Nanobody edits against Asgard group Pcc1

The binder covered a surface of the target made of one helix, the loop that follows it, and a neighbouring strand. The helix offered an acidic patch beside greasy side chains. The loop was rich in polar groups and exposed backbone, and the strand added both backbone and side chains. The target was the transcription factor Pcc1 from the Asgard group, possibly one domain of it. Pcc1 proteins are best known as small subunits of the KEOPS complex, which takes part in tRNA modification.

The binder was a nanobody, a single antibody domain that reaches its target mainly through three loops, CDR1 to CDR3. Structures and the effects of every edit were computed with a structure prediction model, not measured, so whether any of these designs really binds is unknown. Residues are numbered sequentially along each chain shown, not by an antibody scheme.

Target sequence: MRVNEMRVQAINSIDMTLKFQLSDSKTCNLLYDALALESGYNPNDRAQAQLKIYNNLLILEIHAKDPISARASINSFMKWIDLSLQIISITGKNKI

Starting design: EVQLVESGGGLVQAGGSLRLSCVASGISIERHVLAWYRQPPGNERDWVATIVSERTKYADSVKGRFTVSRDNAKNTLYLQMNSLEPEDTATYYCWDNQNRIWGQGTLVTVSS

On the target, the helix contributed Tyr32 to Glu38, the loop Ser39 to Asn44, and the strand Ala49 to Tyr54, with His63 on another strand nearby. The starting design was the first working design, and each trial was compared with the working design of the moment.

Trial 1. The edit was p.Arg100Ser, in CDR3. Arg100 packed against the target's Gln50 and His63 and hydrogen-bonded to His63. Binding of the target by this binder after the edit was predicted to deteriorate greatly, so the working design stayed as it was. The model gave no reliable placement for Ser100. Serine is probably too short to replace the contacts of the long arginine.

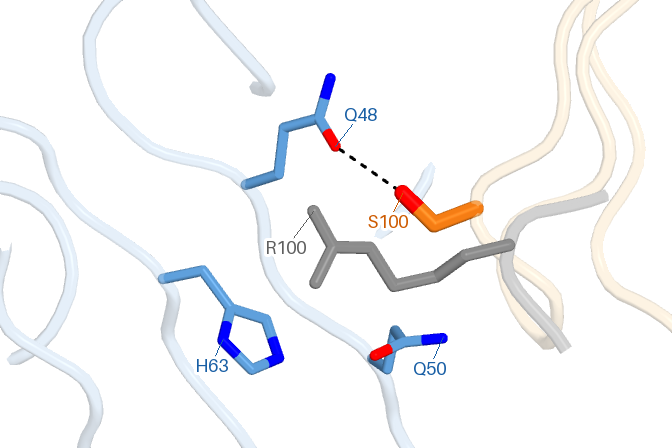
p.Arg100Ser with the target's Gln48, Gln50 and His63; the old side chain is gray, the new one orange and the target blue. In every panel, a dashed line is a polar contact in that particular model; the text goes by what most predictions agree on, which may be fewer bonds.

Trial 2. Two edits came together: p.Arg31Leu in CDR1 and p.Arg100Val in CDR3. Arg31 made a salt bridge with the target's Asp33, a hydrogen bond to Asn29, and packing and a backbone hydrogen bond to Tyr32. Arg100 held Gln50 and His63. Our model estimated that the pair greatly diminished binding, and neither edit was kept. Neither new side chain was placed with confidence. Both replacements are uncharged and nonpolar, so polar contacts were probably lost at both sites, but the shares cannot be separated.

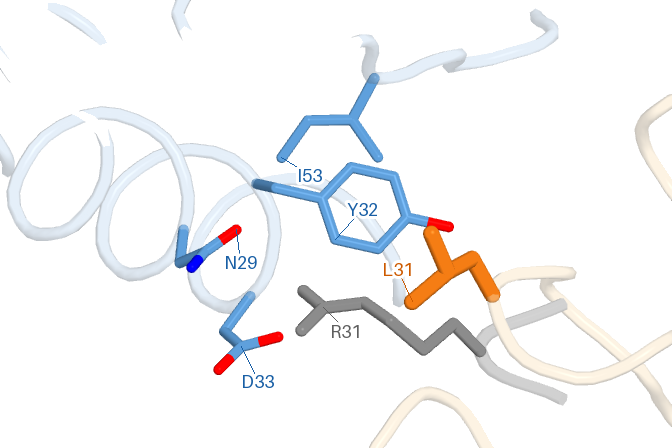
p.Arg31Leu, with the target's Asn29, Tyr32, Asp33 and Ile53.

Trial 3. This trial joined p.Arg31Gly in CDR1 to p.Lys57Asp in CDR2. Arg31 had the contacts just described, and Lys57 packed on the target's Leu37. Binding to the target under the two edits was predicted to be severely impaired, and the working design was unchanged. The model was unsure where either new residue sat. Two positive charges were removed and a negative one added near an acidic helix, which may have counted against the pair.

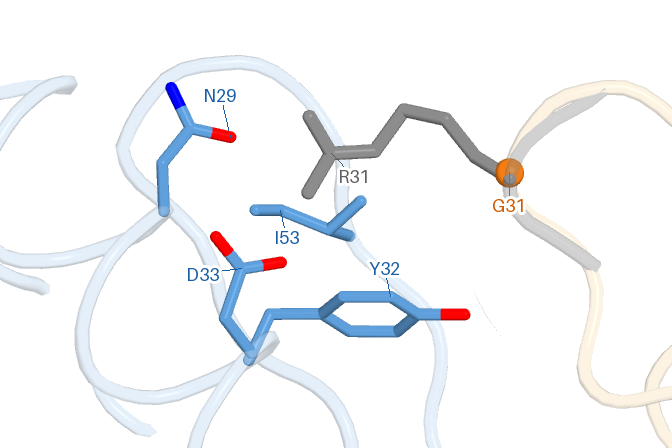
p.Arg31Gly laid onto the earlier design's pose, with the target's Asn29, Tyr32, Asp33 and Ile53.

Trial 4. The edits were p.Thr56Ala in CDR2 and p.Arg100Lys in CDR3. Thr56 only grazed the target's Leu37, while Arg100 packed on Gln50 and His63 and hydrogen-bonded to His63. Carrying both, the complex with the target was predicted to be far less stable than the working design, which was retained. No dependable contacts could be read for either residue. Lysine keeps the positive charge, so charge alone was perhaps not enough at position 100, though Thr56 changed too.

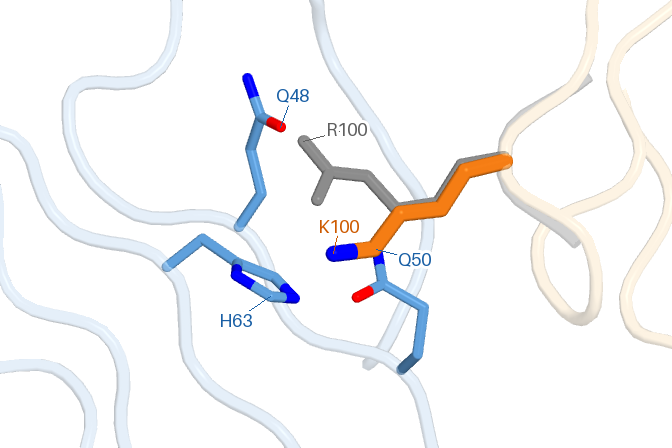
p.Arg100Lys laid onto the earlier design's pose, with the target's Gln48, Gln50 and His63.

Trial 5. The edit was p.Asn97Gly, in CDR3. The Asn97 side chain hydrogen-bonded to the backbone of the target's Ser39 and Ala49, linking loop and strand. With the edit, the binder was predicted to bind the target much less tightly, and the edit was dropped. Gly97 had no trustworthy position in the model. Glycine has no side chain with which to make those hydrogen bonds, the likeliest cause.

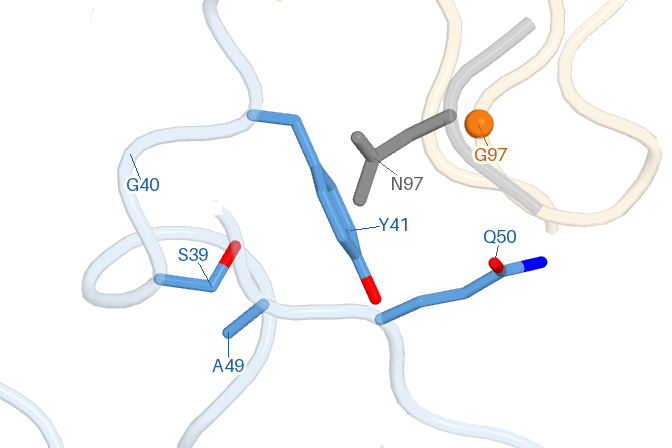
p.Asn97Gly, with the target's Ser39, Gly40, Tyr41, Ala49 and Gln50.

Trial 6. The edit was p.Arg55Pro, in CDR2. The Arg55 side chain hydrogen-bonded to the backbone of the target's Asp33. Predicted binding strength for the variant seemed far lower than for the working design, which stood. Pro55 was not placed confidently. Proline's side chain is nonpolar and cannot hydrogen-bond, so that link to the helix was probably lost.

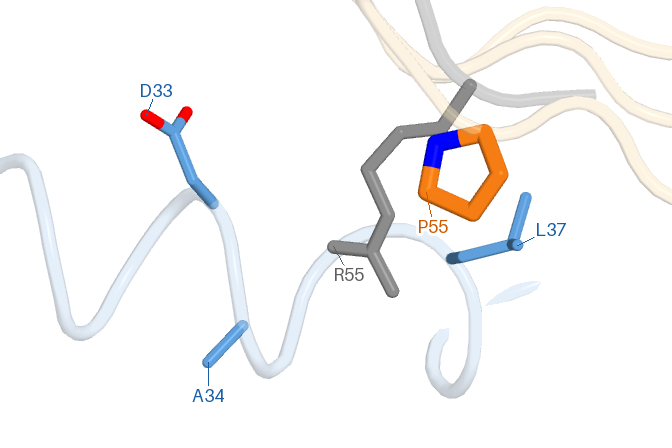
p.Arg55Pro laid onto the earlier design's pose, with the target's Asp33, Ala34 and Leu37.

Trial 7. The edit was p.Lys57Tyr, in CDR2, where Lys57 packed on the target's Leu37. Binding of the target after this edit was predicted to deteriorate greatly, and lysine was kept. The model did not settle on a position for Tyr57. One packing contact hardly explains so large a drop; losing a positive charge close to the target's Glu38 may have contributed.

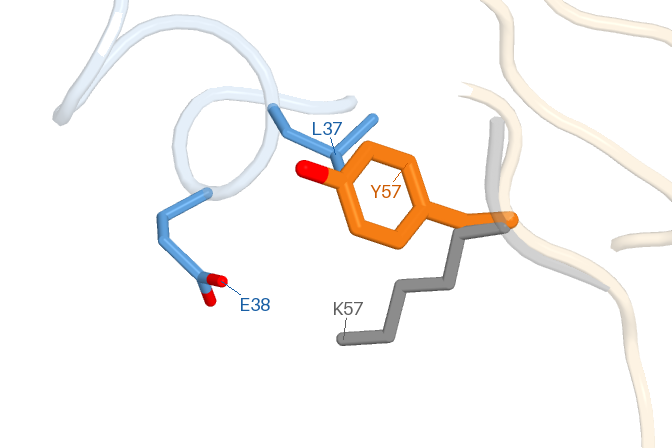
p.Lys57Tyr laid onto the earlier design's pose, with the target's Leu37 and Glu38.

Trial 8. The edit was p.Gln98Leu, in CDR3. The Gln98 side chain hydrogen-bonded to the target's Tyr32 and to the backbone of Leu51. Our model estimated that the edit diminished binding, by a clear but not extreme margin, and it was not carried forward. Leu98 came without a reliable set of contacts. Leucine cannot make side-chain hydrogen bonds, and no packing was seen to make up for them.

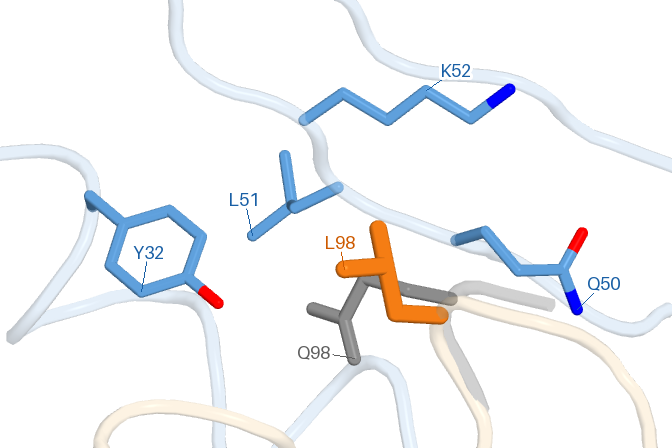
p.Gln98Leu, with the target's Tyr32, Gln50, Leu51 and Lys52.

Trial 9. The edits were p.Val52Ile in CDR2 and p.Asn97Tyr in CDR3. Val52 packed on the target's Ala36 and Leu37, and Asn97 hydrogen-bonded to the backbone of Ser39 and Ala49. Binding to the target under both edits was predicted to be severely impaired, and the working design did not change. Neither new side chain had a clear position. Tyrosine is much bulkier than asparagine and may not have fitted there, but the isoleucine's part is unknown.

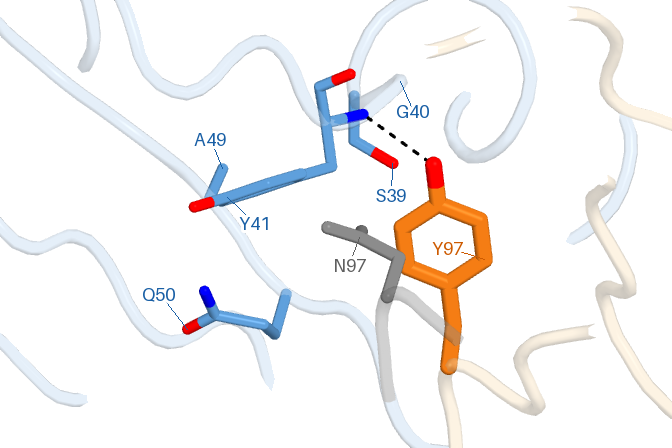
p.Asn97Tyr, with the target's Ser39, Gly40, Tyr41, Ala49 and Gln50.

Trial 10. The edits were p.His32Met in CDR1 and p.Lys57Thr in CDR2. His32 made only slight contact with the target's Tyr32, and Lys57 packed on Leu37. Carrying the pair, the complex was predicted to be far less stable than the working design, so both original residues remained. The model left both replacements uncertain. Threonine is shorter than lysine and uncharged, a plausible handicap beside Leu37 and Glu38, though the two edits were not tested apart.

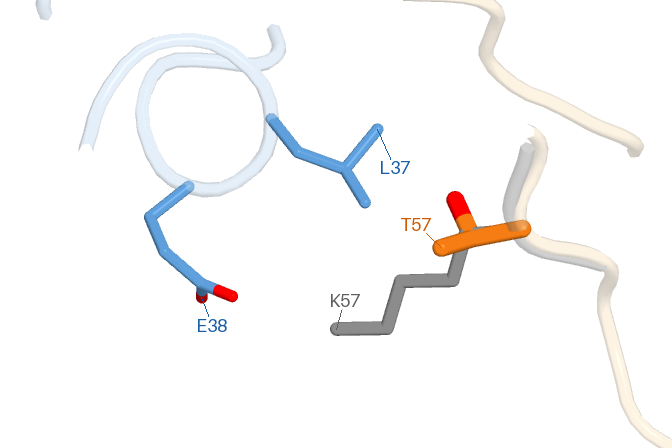
p.Lys57Thr laid onto the earlier design's pose, with the target's Leu37 and Glu38.

Trial 11. The edit was p.Ser53Thr, in CDR2, where Ser53 sat at the edge of contact with the target's Asp33. With the edit, the binder was predicted to bind the target less tightly, and serine was kept. Thr53 had no lasting contact with the target. So faint a contact does not explain the result.

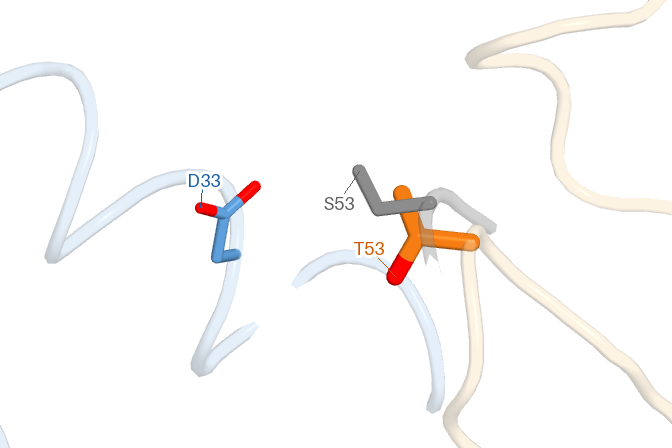
p.Ser53Thr, with the target's Asp33.

Trial 12. The edit was p.Gln98Trp, in CDR3, at the residue whose side chain hydrogen-bonded to the target's Tyr32 and the Leu51 backbone. Predicted binding strength for the variant seemed higher than for the working design, and it became the new working design. Trp98 packed on the target's Lys52, Ile53 and Tyr54, and its backbone hydrogen-bonded to Gln50. The large aromatic side chain probably more than repaid the lost hydrogen bonds.

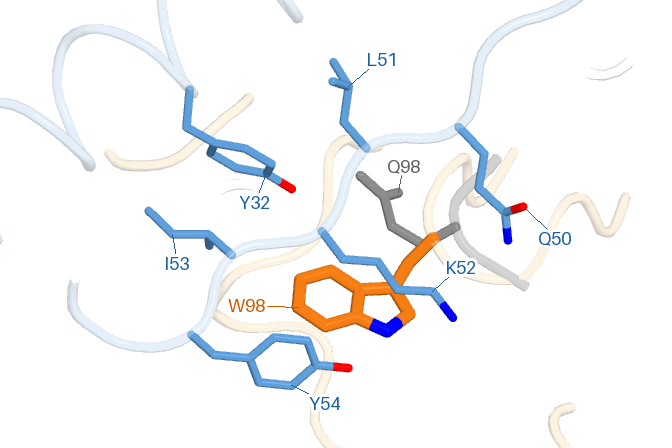
p.Gln98Trp, with the target's Tyr32, Gln50, Leu51, Lys52, Ile53 and Tyr54.

Trial 13. The edit was p.Arg55Lys, in CDR2. In the new working design, Arg55 packed on the target's Leu37. Binding of the target after this edit was predicted to improve greatly, and it was carried forward. Lys55 still packed on Leu37 and added packing and a salt bridge with Asp33, while the binder's Trp95 lost its contact with the target's Tyr41. The new pairing of opposite charges probably helped.

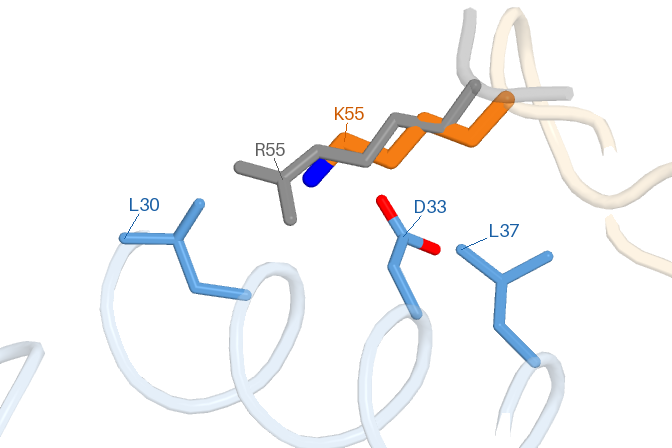
p.Arg55Lys, with the target's Leu30, Asp33 and Leu37.

Trial 14. The edit was p.Trp98Asp, in CDR3. Trp98 packed on the target's Lys52, Ile53 and Tyr54 and hydrogen-bonded through its backbone to Gln50. Our model estimated that the edit greatly diminished binding, and tryptophan stayed. Asp98 could not be placed with confidence. Aspartate is small and charged, so it could not supply the broad aromatic packing.

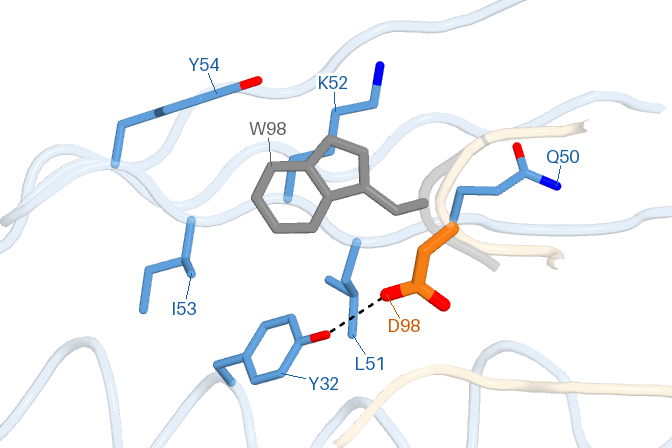
p.Trp98Asp, with the target's Tyr32, Gln50, Leu51, Lys52, Ile53 and Tyr54.

Trial 15. The edit was p.Arg100Tyr, in CDR3, where Arg100 packed on the target's Gln50 and His63. Binding to the target under this edit was predicted to be impaired, and arginine was kept. Tyr100 packed on Tyr41 and Gln50 but no longer on His63. Elsewhere, the binder's Trp95 gained packing on Gly40 and Tyr41, and Asn97 a backbone hydrogen bond to Gln50, while Tyr37 lost Pro43 and Glu44 lost Asn44. With gains and losses mixed, the contacts do not settle the cause.

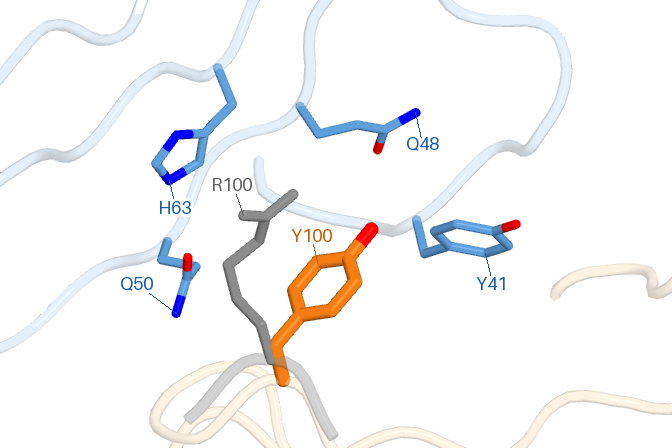
p.Arg100Tyr, with the target's Tyr41, Gln48, Gln50 and His63.

Trial 16. The edits were p.Arg31Glu in CDR1 and p.Trp98Tyr in CDR3. Arg31 contacted the target's Asn29, Tyr32 and Asp33, the last through a salt bridge, and Trp98 packed on Lys52, Ile53 and Tyr54. Carrying both, the complex was predicted to be far less stable than the working design, which was retained. Neither replacement had a dependable position. Glutamate would probably repel Asp33, and tyrosine is smaller than tryptophan; the trial cannot say which mattered more.

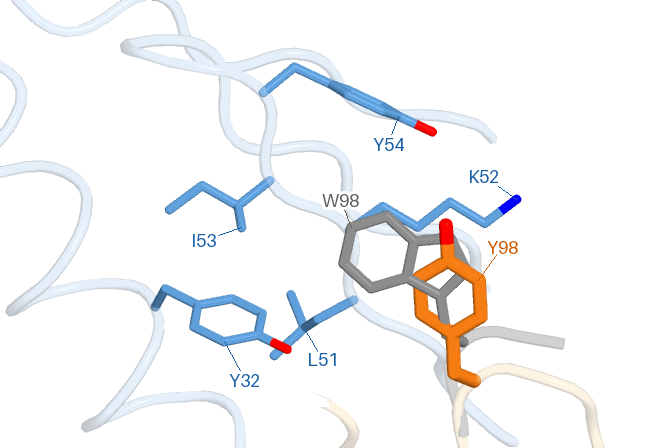
p.Trp98Tyr, with the target's Tyr32, Leu51, Lys52, Ile53 and Tyr54.

Trial 17. The edits were p.Ala35Arg in CDR1 and p.Lys55Asn in CDR2. Ala35 had no lasting contact with the target, and Lys55 packed on Asp33 and Leu37 with a salt bridge to Asp33. With both edits, the binder was predicted to bind the target more tightly, and the pair entered the working design. Arg35 hydrogen-bonded to Ser39 and the Gly40 backbone and packed on Tyr41. Asn55 kept Leu37 and exchanged the salt bridge for a hydrogen bond to Asp33. Arg35's new loop contacts may account for the gain, but the edits were not separated.

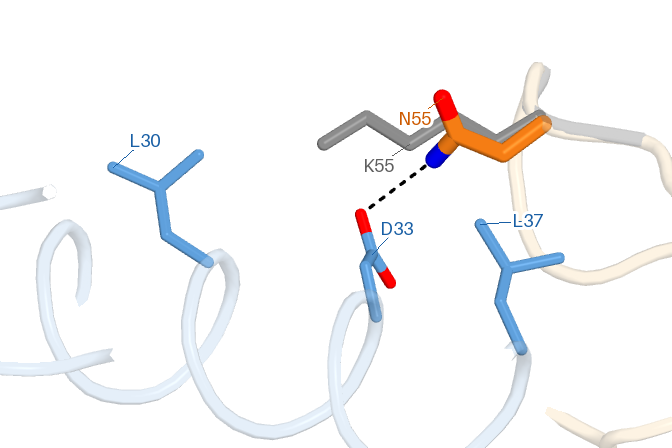
p.Lys55Asn, with the target's Leu30, Asp33 and Leu37.

Trial 18. The edit was p.Arg31Asn, in CDR1. By now Arg31 kept only a backbone hydrogen bond to the target's Tyr32. Predicted binding strength for the variant seemed level with the working design, which kept its arginine. Asn31 made the same backbone hydrogen bond, which probably explains the small effect. The binder's Val33 gained a backbone hydrogen bond to Tyr32, and Arg35 lost its bond to the Gly40 backbone.

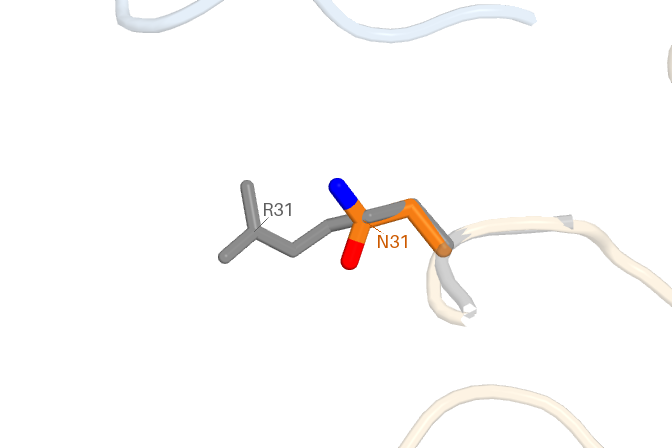
p.Arg31Asn, with no target residue close enough to be drawn.

Trial 19. The edits were p.Val52Gly in CDR2 and p.Asn97Ser in CDR3. Val52 packed on the target's Tyr32, Asp33, Ala36 and Leu37, and the Asn97 side chain hydrogen-bonded to the backbone of Ala49 and Leu51. Binding of the target after these edits was predicted to deteriorate greatly, and neither was kept. Gly52 lost its hold on the helix, Ser97 only skimmed Ala49 and Gln50, and Trp98 lost its backbone hydrogen bond to Gln50. Both new side chains are smaller, which fits the lost contacts, but their shares remain unknown.

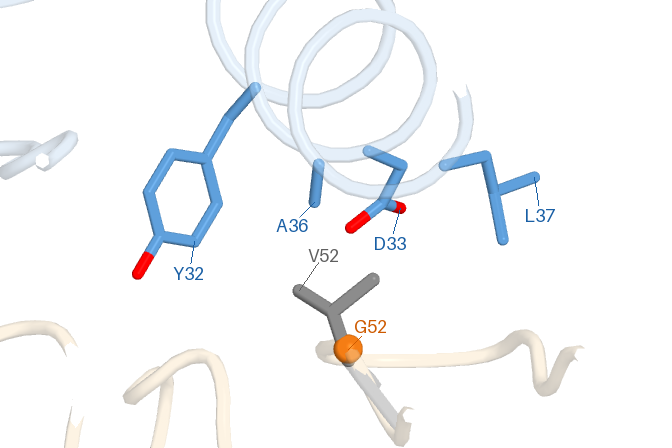
p.Val52Gly, with the target's Tyr32, Asp33, Ala36 and Leu37.

The best design overall was therefore the working design from trial 17. It differed from the start by p.Ala35Arg, p.Arg55Asn and p.Gln98Trp, and its predicted binding was far better.

Final design: EVQLVESGGGLVQAGGSLRLSCVASGISIERHVLRWYRQPPGNERDWVATIVSENTKYADSVKGRFTVSRDNAKNTLYLQMNSLEPEDTATYYCWDNWNRIWGQGTLVTVSS

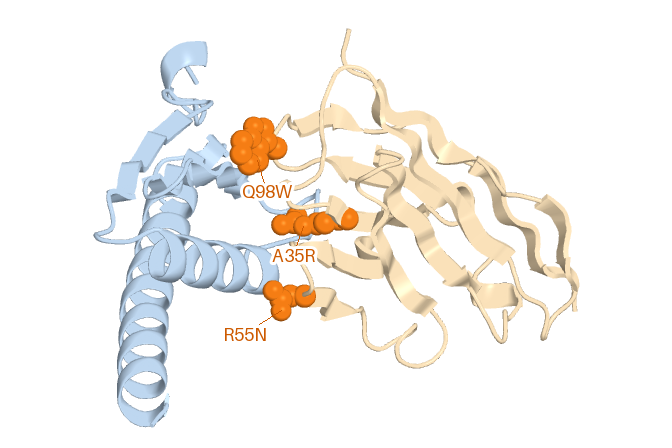
The whole final complex, with the target pale blue, the binder pale orange and the side chains that differ from the start shown as orange spheres.

What this target wants from a binder

The predictions favored a binder that gripped strand, loop and helix together. Against the strand, position 98 favored a large aromatic side chain: tryptophan packed on the target's Lys52, Ile53 and Tyr54, while leucine and aspartate fared worse, as did tyrosine alongside another edit. Position 97 favored asparagine, whose side chain reached the target's backbone; glycine failed alone, and tyrosine and serine failed in pairs. Position 100 favored arginine against Gln50 and His63. Serine and tyrosine were worse alone, and valine and lysine did no better in company.

Against the loop, arginine at position 35 reached Ser39, Gly40 and Tyr41, though its benefit was never tested apart from Asn55. Against the helix, position 55 favored a polar side chain able to engage Asp33, and proline was best avoided. Position 52 seemed to want a compact greasy residue such as valine, on paired evidence only. Position 57 favored lysine, which in the final model packed on Leu37 and formed a salt bridge with Glu38; tyrosine was much worse alone, and aspartate and threonine appeared only in losing pairs. Position 31 tolerated asparagine late on, while leucine, glycine and glutamate were seen only in losing pairs. Negative charge facing Asp33 and Glu38 looks unwise, though it was tried there only in such pairs.